The target is the ATP-cone from Caloramator, possibly one domain of a larger protein: MKVIKKDGRVEEFYKDKIITSIENASDDVKEPLTMSDVENVVREVEKNLLNLNKKEVTTHEIRQVIIEVLKNFGFNDVAEAYKNFI

The starting binder is an antibody Fv, with heavy and light chains: VH: EVQLVESGGGLVQPGRSLRLSCTTSGFTLSDYTMSWFRQAPGKGLEWVGFIKNKFKKYTAEYAAFVKGRFTISRDDSRSIAYLQMTSLKPEDTAVYYCSRLDNNLLAFEYWGQGTLVTVSS VL: DILMTQTPLSLSVTPGQPASISCKSSQSLENDMGATLVYWYLQKPGQSPQLLIYEVSNRASGVPERFSGSGSGTDFTLKIRRVEAEDVGVYYCMQLNEETITFGQGTKVEIK

Predicted structure:
């Protein structure tokens, strides 16, 4: 289980992993996200994680937020690819 | 309600073939990775292989001991996953289970009751 | 190949006493998404395996609070705070990645 500590922000290492994981899912679909799309999704993911008002979040919680953000942005094919990364 | 039922087990001679079925209901099969596991009498659980969902283009991975003898497939329109076993050996004698990888938990939560395969002369 | 090594392989416990089962992997199990996909299953006599713990430490639905999982890297532990008679069976750790699934050898838990 991973945690976000200190100031309640996602640490830089986690942000790089989040970006990479979204890019990997995007590469599996016919219409991949642009760099701008990825940046907007990651920004919204960070916002939603902070709005949980928790000092500790699990990788499972982060995964659920990413899936929901992708769906809310209308990137449903990417959301399904992300959901099924195994 | 999610349900998984394995079938097709039985007594077969070494060198012969057998196809197991995993009949599923309560979910859209094409959305899920499906795995086969086995357990020889008195032994531990062992992974056989899995076939990924439509988003991963139904690719399959197998345990090393399979060595090309088994093939996992699926018929999503009929909600059935298959394990085709060929060149069966006595060491393949086991109860075979199927299970679905839950997309939210990333876990194999639902298991069938198993079907017994006995490979003996 | 990833190996999962369980200790002990057999455990005889007085009811109400704690039990602890170790599972060690041959390599770190943190994946590219920062998750560690390690699981604990219980197989009661005559039954199919049932999920106890997923992703190291999360209890599956309906699993009593006396079960807890922990660990990181290569070392993982299942603890039963107070063993009950219904906890008898074989416990397996398991890892999952994109290419393989590996079980530990199993730990048989009995009541003495």
């Amino acid at each position: 289980m991973k945690v976000i500590k200190k100031d309640g922000r996602v640490e830089e290492f986690y942000k790089d992993k989040i970006i990479t994981s979204i890019e990997n899912a995007s590469d599996d679909v016919k219409e991949p996200l642009t760099m701008s799309d990825v940046e907007n999704v990651v920004r919204e993911v960070e916002k939603n994680l902070l709005n949980l008002n928790k000092k500790e979040v699990t990788t499972h919680e982060i995964r659920q937020v990413i899936i929901e953000v992708l769906k809310n942005f209308g990137f449903n094919d990417v959301a399904e690819a992300y959901k099924n990364f195994i | 309600e999610v349900q998984l039922v394995e079938s097709g087990g039985g007594l077969v001679q070494p060198g012969r073939s057998l196809r197991l079925s995993c009949t599923t209901s309560g979910f859209t099969l094409s959305d899920y990775t499906m795995s086969w596991f086995r357990q020889a009498p008195g032994k531990g659980l062992e992974w056989v292989g899995f076939i990924k969902n439509k988003f991963k283009k139904y690719t399959a991975e197998y345990a090393a001991f399979v060595k090309g003898r088994f093939t996992i497939s699926r018929d999503d329109s009929r909600s059935i996953a298959y394990l085709q076993m060929t060149s069966l050996k006595p060491e393949d004698t086991a109860v075979y289970y199927c299970s679905r990888l839950d997309n939210n938990l990333l876990a194999f939560e639902y298991w069938g009751q198993g079907t017994l395969v006995t490979v003996s002369s | 190949d990833i190996l999962m090594t369980q200790t002990p392989l057999s455990l005889s416990v007085t009811p109400g006493q704690p039990a602890s089962i170790s599972c060690k992997s041959s390599q770190s199990l943190e994946n590219d998404m920062g998750a560690t996909l390690v699981y604990w299953y219980l197989q009661k006599p005559g039954q199919s395996p049932q999920l106890l713990i997923y992703e190291v430490s999360n209890r599956a639905s309906g699993v009593p609070e006396r079960f807890s999982g922990s660990g990181s890297g290569t070392d993982f532990t299942l603890k039963i705070r107070r063993v009950e008679a219904e906890d008898v069976g074989v416990y397996y750790c398991m890892q999952l990645n994109e290419e393989t699934i590996t079980f530990g050898q199993g730990t048989k838990v009995e009541i003495k």

The site spans the target's helical stretches around Ser21, Arg63 and Tyr82, its Met1, and its tail of Asn84, Phe85 and Ile86. Numbering is sequential along each chain, without an antibody numbering scheme, and binder residues are marked heavy or light. Every structure and effect on binding here is a model's presumably reasonable guess, and none has been measured. Each candidate is made from the best design so far and compared with it.

## Candidate 1

Light Asn97, in CDR-L3, grazes the target's Ile86. Should arginine in its place be considered a predicted gain in binding?

Prediction: No, it loses binding. The model cannot place this binder with confidence, so no contacts explain the loss. The starting design stays.

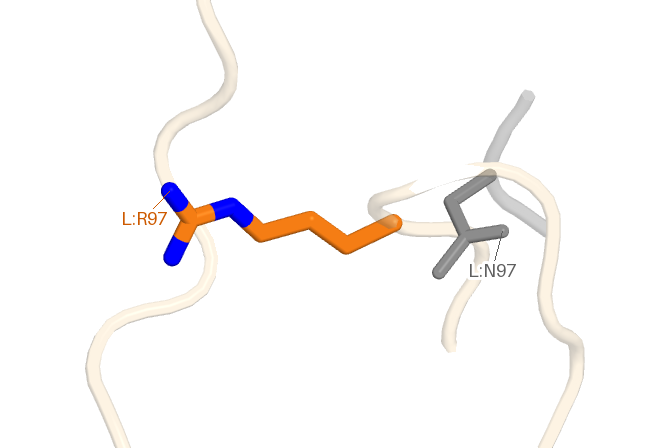
Arginine in place of light Asn97, with old side chains gray, new ones orange and target residues blue, though here none is near enough to draw. These views use one predicted model apiece and draw its polar contacts as dashes; a bond that most other predictions lack is treated as absent in the text.

## Candidate 2

Heavy Asn103, in CDR-H3, hydrogen-bonds to the target's Asn84 and, through backbone, to Arg63, and rests against Lys83. Light Ser57 has no lasting contact. With arginine in place of Asn103 and isoleucine in place of Ser57, would you expect tighter or looser binding?

Prediction: Neither; it binds about as well. The arginine forms a salt bridge with the target's Glu80, but loses the Asn84 bond and sits near positive Lys83, so the effects may cancel. The isoleucine only brushes the target's Met1 and Thr58. Neither mutation is kept.

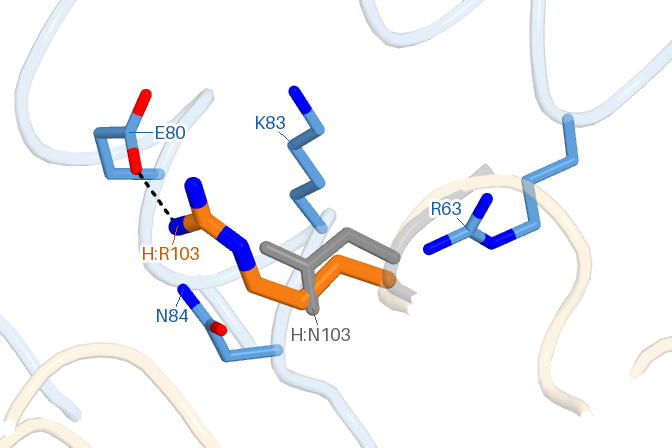
Arginine in place of heavy Asn103, with target Arg63, Glu80, Lys83 and Asn84.

## Candidate 3

Heavy Asn104 makes a backbone hydrogen bond with the target's His60, and light Gly34, in CDR-L1, skims its Thr59. Tell me whether aspartate in place of Asn104, with phenylalanine in place of Gly34, leaves predicted binding better or worse.

Prediction: Far better. The aspartate trades the His60 bond for a salt bridge with the target's Lys83. The phenylalanine nestles among the target's Lys17, Ile18, Ser21, Thr59, Ile62, Arg63 and Ile66. Filling this isoleucine-lined pocket plausibly buries much hydrophobic surface, though either mutation could contribute. Both carry forward.

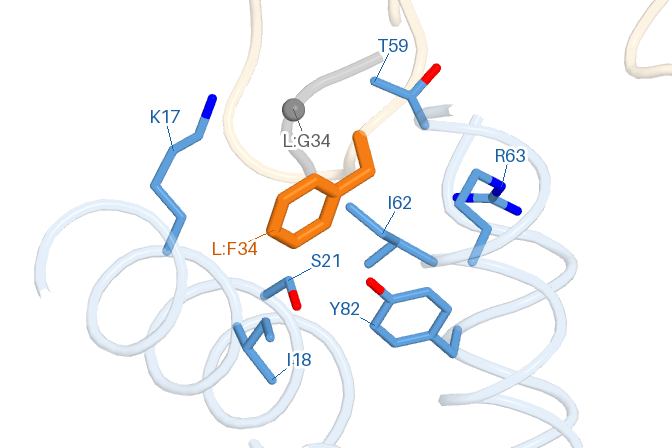
Phenylalanine in place of light Gly34, the old binder overlaid on the new pose, with target Ile18, Ser21, Ile62 and Arg63.

## Candidate 4

Light Met33 lies against the target's Ser21, Tyr82 and Phe85, and shares a backbone hydrogen bond with Arg63. Is leucine in its place expected to improve binding, or to be a liability?

Prediction: It's a liability, and is dropped. Of those partners leucine keeps only Phe85, and new contacts elsewhere do not compensate. Both side chains are hydrophobic, so methionine's reach and flexibility probably make the difference.

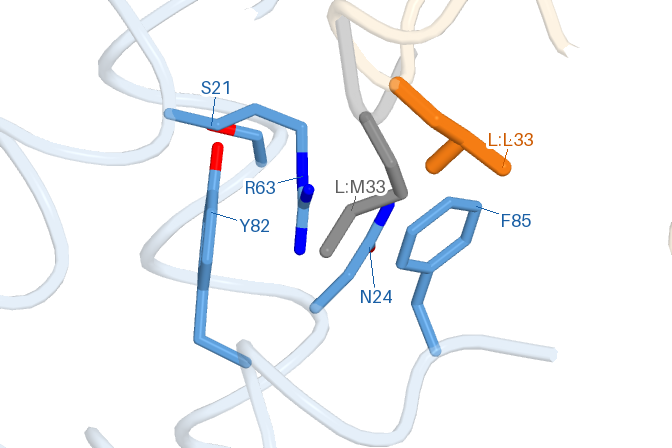
Leucine in place of light Met33, with target Ser21, Arg63, Tyr82 and Phe85.

## Candidate 5

Light Phe34 occupies the pocket, and light Glu98 leans on the target's Ile86. Should glutamine in place of Phe34, with glycine in place of Glu98, count as a predicted gain?

Prediction: No, it loses binding, and neither is kept. Glutamine reaches only the target's Lys17, hydrogen-bonding to its backbone, and glycine scarcely meets Ile86. Heavy Lys52 and Lys56 also lose hydrogen bonds to the target's tail. One polar bond seems a poor exchange for a buried ring, but the glycine may share the blame.

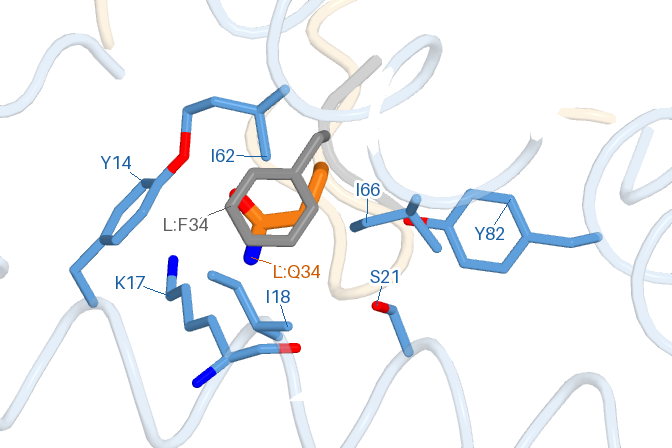
Glutamine in place of light Phe34, with target Lys17, Ile18, Ile62 and Ile66.

## Candidate 6

Neither heavy Thr33, in CDR-H1, nor light Thr100, in CDR-L3, touches the target consistently. With valine in place of Thr33 and serine in place of Thr100, would you expect tighter or looser binding?

Prediction: Tighter, and both carry forward. Valine just reaches the target's Ile86, while serine stays out of contact. Light Glu98 picks up the target's Phe85, although heavy Asn53 and Lys56 lose hydrogen bonds. The contacts do not clearly explain the gain.

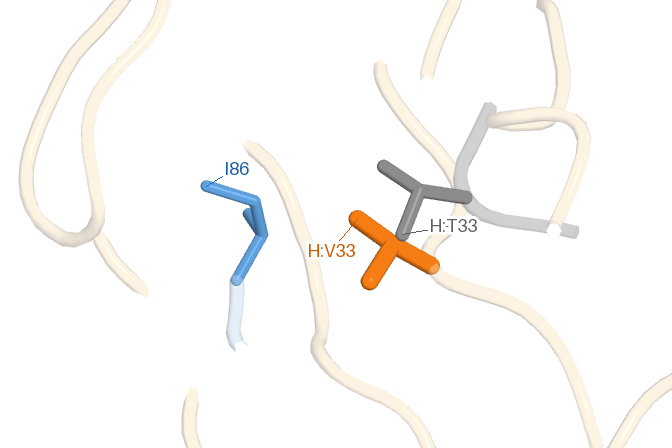
Valine in place of heavy Thr33, with target Ile86.

## Candidate 7

Heavy Asn103 now rests against the target's Asn84. Tell me whether serine in its place leaves modelled binding better or worse.

Prediction: Neither; binding looks about equal. Serine makes only glancing contact with the target's Lys83 and Asn84, suggesting that the asparagine side chain contributes little. Asparagine stays.

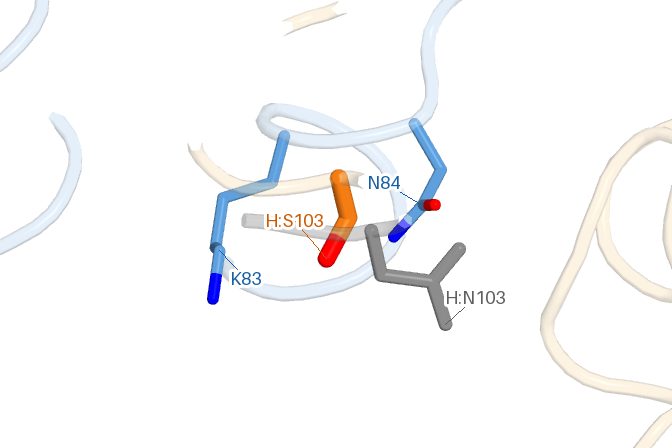
Serine in place of heavy Asn103, with target Lys83 and Asn84.

## Candidate 8

Heavy Phe55, in CDR-H2, sits against the target's Glu80 and Ala81. Is methionine in its place expected to improve binding, or to be a liability?

Prediction: It improves binding, and carries forward. Methionine keeps only the Ala81 contact, while neighboring heavy Lys56 regains its hydrogen bond to the backbone of the target's Phe85. A flexible chain may let this loop settle better than a rigid ring does.

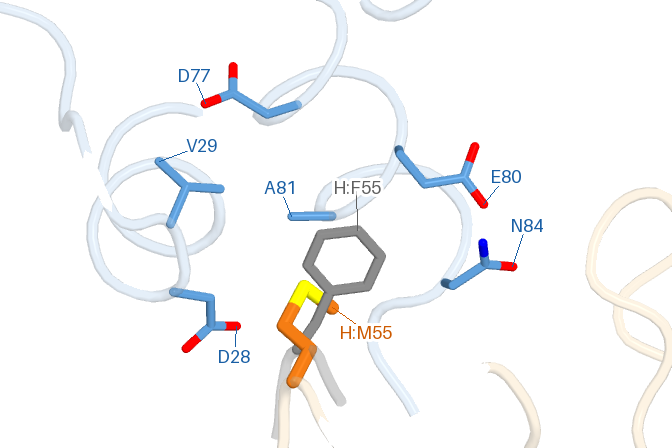
Methionine in place of heavy Phe55, with target Asp28, Glu80, Ala81 and Asn84.

## Candidate 9

Heavy Leu106, in CDR-H3, presses against the target's Phe85. Should phenylalanine in its place be considered a predicted gain?

Prediction: No, binding is neutral. The ring spreads across the target's Asn84, Phe85 and Ile86, but leucine apparently supplies enough hydrophobic cover already, and it stays.

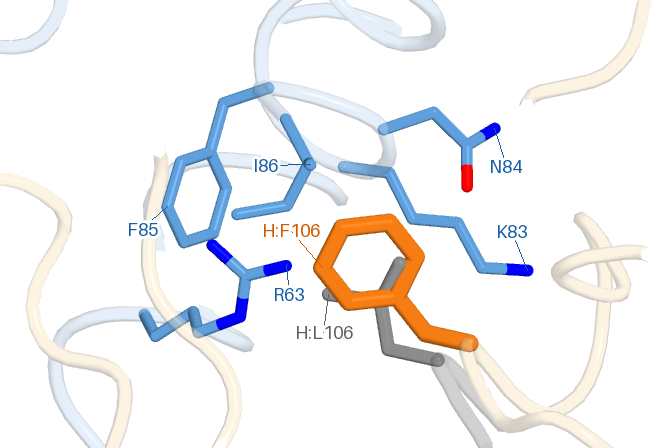
Phenylalanine in place of heavy Leu106, with target Asn84, Phe85 and Ile86.

## Candidate 10

Light Phe34 sits in the pocket, and light Leu96 meets the target's Ile86. With asparagine in place of Phe34 and alanine in place of Leu96, would you expect tighter or looser binding?

Prediction: Much looser, and both are dropped. Asparagine touches only the target's Phe85, alanine hardly reaches Ile86, and light Met33 loses the target's Tyr82. Giving up hydrophobic contact at both pocket and tail is the likely cost.

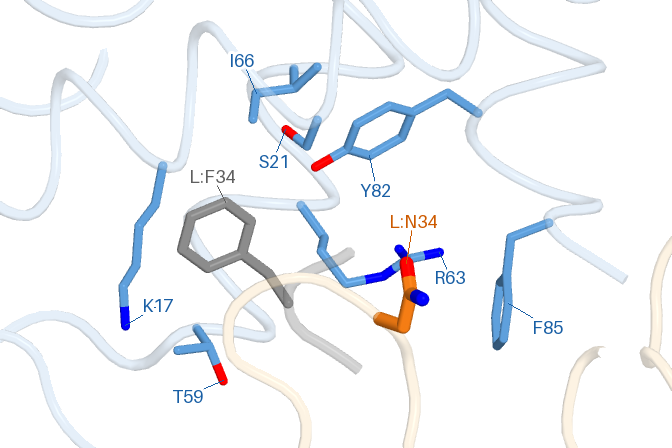
Asparagine in place of light Phe34, with target Ser21, Arg63, Ile66 and Phe85.

## Candidate 11

Light Thr36, in CDR-L1, brushes the target's Thr59. Tell me whether serine in its place leaves predicted binding better or worse.

Prediction: Worse, so threonine stays. The faint contact disappears, which hardly explains the loss. Threonine's branched side chain may help shape the loop carrying light Phe34.

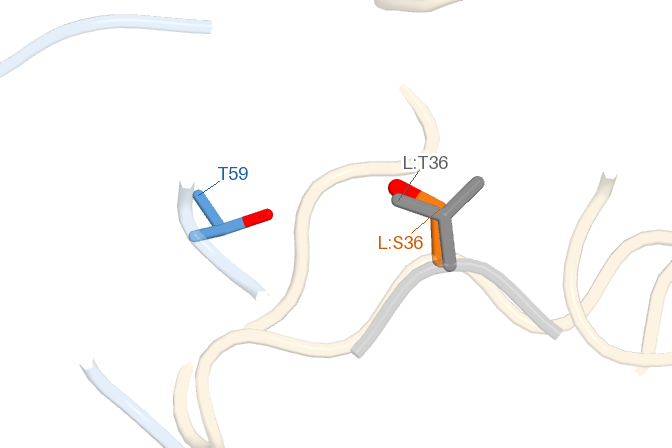
Serine in place of light Thr36, with target Thr59.

## Candidate 12

Heavy Leu101 contacts the target's Ile86, and light Asn31 its Phe85. Is tyrosine in place of Leu101, with histidine in place of Asn31, expected to improve binding, or to be a liability?

Prediction: It's a large liability, and neither is kept. Both rings retain the old partners, but light Ala35 loses the target's Arg63 and light Glu98 loses its Phe85. One or both rings may crowd the space around the tail.

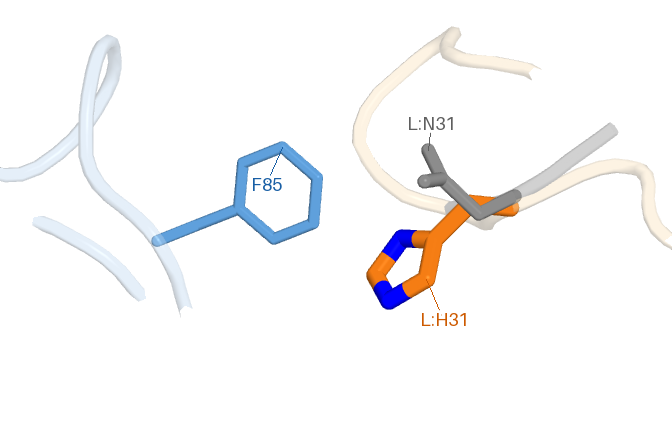
Histidine in place of light Asn31, with target Phe85.

## Candidate 13

Heavy Val33 grazes the target's Ile86, and heavy Leu106 covers its Phe85. Should serine in place of Val33, with glycine in place of Leu106, count as a predicted gain?

Prediction: No, it loses a great deal, and both are dropped. Serine does contact Ile86, but glycine scarcely reaches Phe85, which also slips away from light Asn31 and Met33 and from heavy Lys56's hydrogen bond. Uncovering that target ring is a plausible cause, though the mutations cannot be separated.

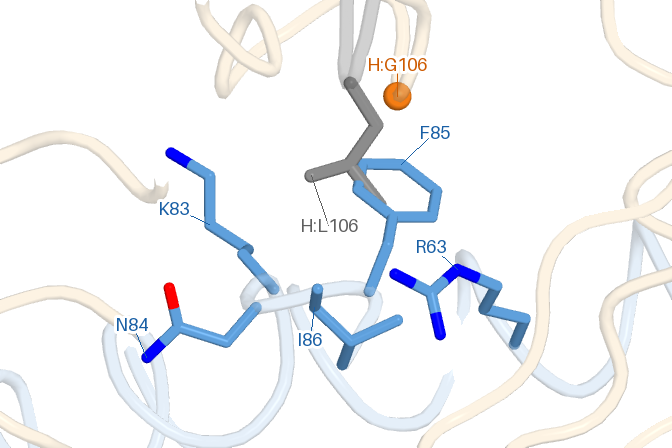
Glycine in place of heavy Leu106, with target Asn84, Phe85 and Ile86.

## Candidate 14

Heavy Asn103 touches the target's Asn84, and light Ala35 lies against its Arg63 and Phe85. With histidine in place of Asn103 and proline in place of Ala35, would you expect tighter or looser binding?

Prediction: Far looser, and neither is kept. Both positions retain their partners, but the binder moves. Light Asp32 gains a salt bridge with the target's Lys5, while light Asn31 loses the target's Phe85 and light Met33 its Tyr82. Since heavy position 103 tolerates other changes, proline distorting CDR-L1 is the likelier, though unproven, cause.

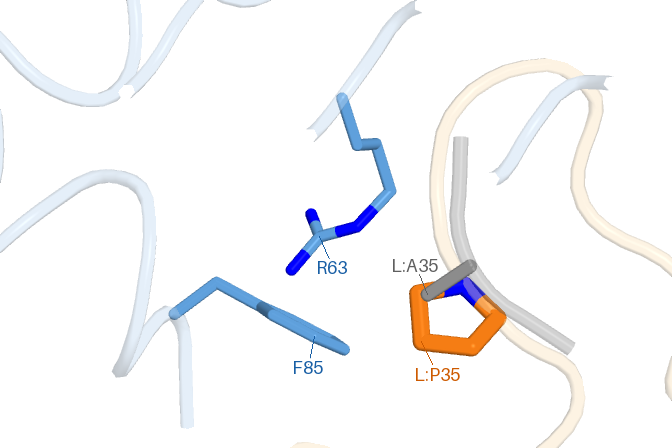
Proline in place of light Ala35, with target Arg63 and Phe85.

## Candidate 15

Heavy Met55 touches the target's Ala81, and light Phe34 fills the pocket. Tell me whether phenylalanine in place of Met55, with glycine in place of Phe34, leaves modelled binding better or worse.

Prediction: Far worse, and both reversions are dropped. Glycine leaves the pocket empty, the heavy-chain ring meets the target's Glu80, and the binder repositions, with light Met33 and Ala35 losing the target's Arg63. The empty pocket probably matters, but candidate 8 suggests that losing methionine costs something too.

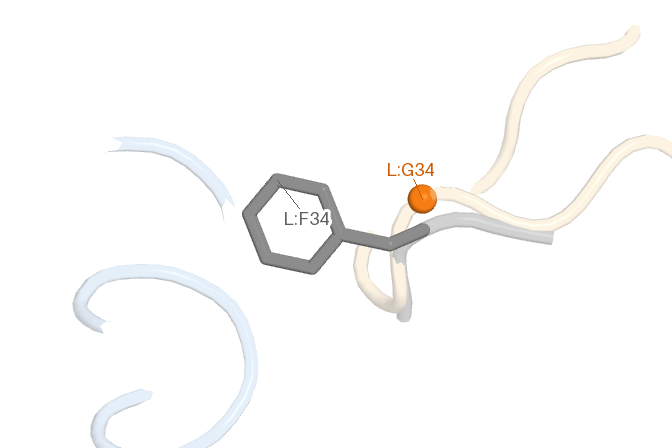
Glycine in place of light Phe34, the old binder overlaid on the new pose, with no target residue near enough to draw.

## Candidate 16

Heavy Met55 rests against the target's Ala81, and light Asp32 skims its Lys17 and Ser21. Is arginine in place of Met55, with asparagine in place of Asp32, expected to improve binding, or to be a liability?

Prediction: Neither; it's neutral, and neither mutation is kept. Arginine touches the target's Asp28 and Ala81 and hydrogen-bonds to the backbone of Asn84, while asparagine only brushes the target's Ser21 and Asn24. Arginine's long, flexible chain may serve much as methionine's does.

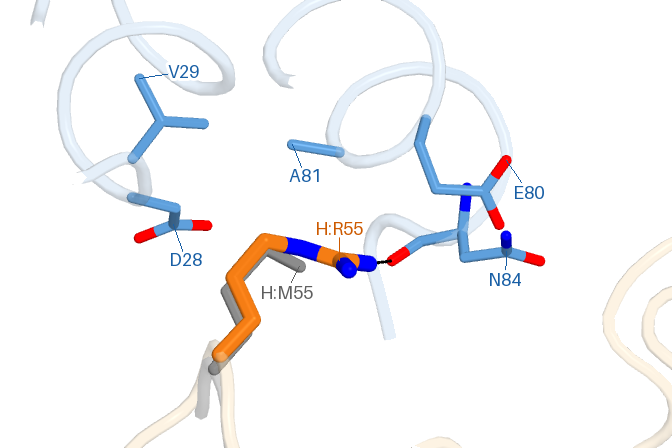
Arginine in place of heavy Met55, with target Asp28, Glu80, Ala81 and Asn84.

## Candidate 17

Light Ala35 is tucked against the target's Arg63 and Phe85. Should aspartate in its place be considered a predicted gain?

Prediction: No, it loses binding, so alanine stays. Aspartate keeps both contacts and adds a salt bridge with Arg63. Stripping water from a charge beside Phe85 may cost more than the bridge repays.

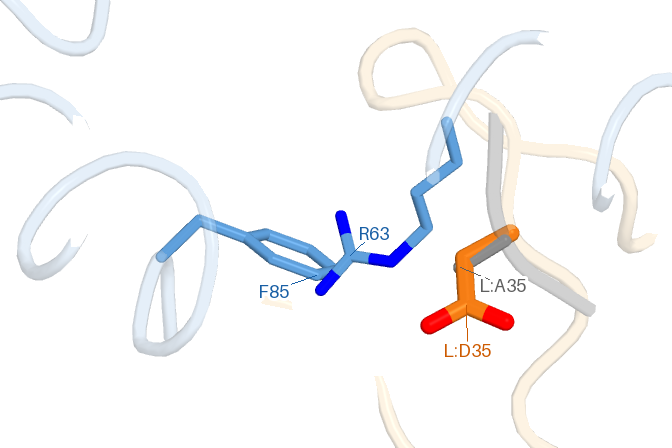
Aspartate in place of light Ala35, with target Arg63 and Phe85.

## What the target wants

The best design overall is candidate 8: VH: EVQLVESGGGLVQPGRSLRLSCTTSGFTLSDYVMSWFRQAPGKGLEWVGFIKNKMKKYTAEYAAFVKGRFTISRDDSRSIAYLQMTSLKPEDTAVYYCSRLDNDLLAFEYWGQGTLVTVSS VL: DILMTQTPLSLSVTPGQPASISCKSSQSLENDMFATLVYWYLQKPGQSPQLLIYEVSNRASGVPERFSGSGSGTDFTLKIRRVEAEDVGVYYCMQLNEESITFGQGTKVEIK

It carries heavy Val33, Met55 and Asp104, and light Phe34 and Ser100. Its modelled interface is confident, and it is predicted to bind far better than the start.

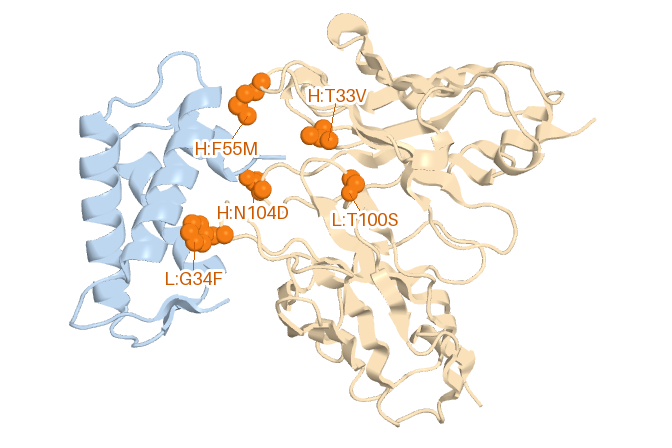
The final complex, target pale blue and binder pale orange, with side chains that differ from the start as orange spheres.

The predictions favor a large hydrophobic ring at light position 34, in the pocket lined by the target's Ile18, Ile62 and Ile66, although that position never changes alone. Around it they favor flexible methionine at light 33, small alanine at light 35 and threonine at light 36.

At the target's Phe85 and Ile86, they favor hydrophobic cover from heavy Leu101, heavy Leu106 and light Leu96, with phenylalanine an equal alternative at heavy 106. Heavy 55 appears to suit a long, flexible chain, and heavy 103 is fairly tolerant. Salt bridges join heavy Asp104 to the target's Lys83 and heavy Lys56 to its Asp28.

The predictions disfavor a small or polar residue in the pocket, aspartate or possibly proline at light 35, and, less certainly, arginine at light 97. They also disfavor candidates that trim away the leucines around the tail, or that put rings at both heavy 101 and light 31. An extra salt bridge is no guarantee of a predicted gain, so weigh what each new contact displaces or buries.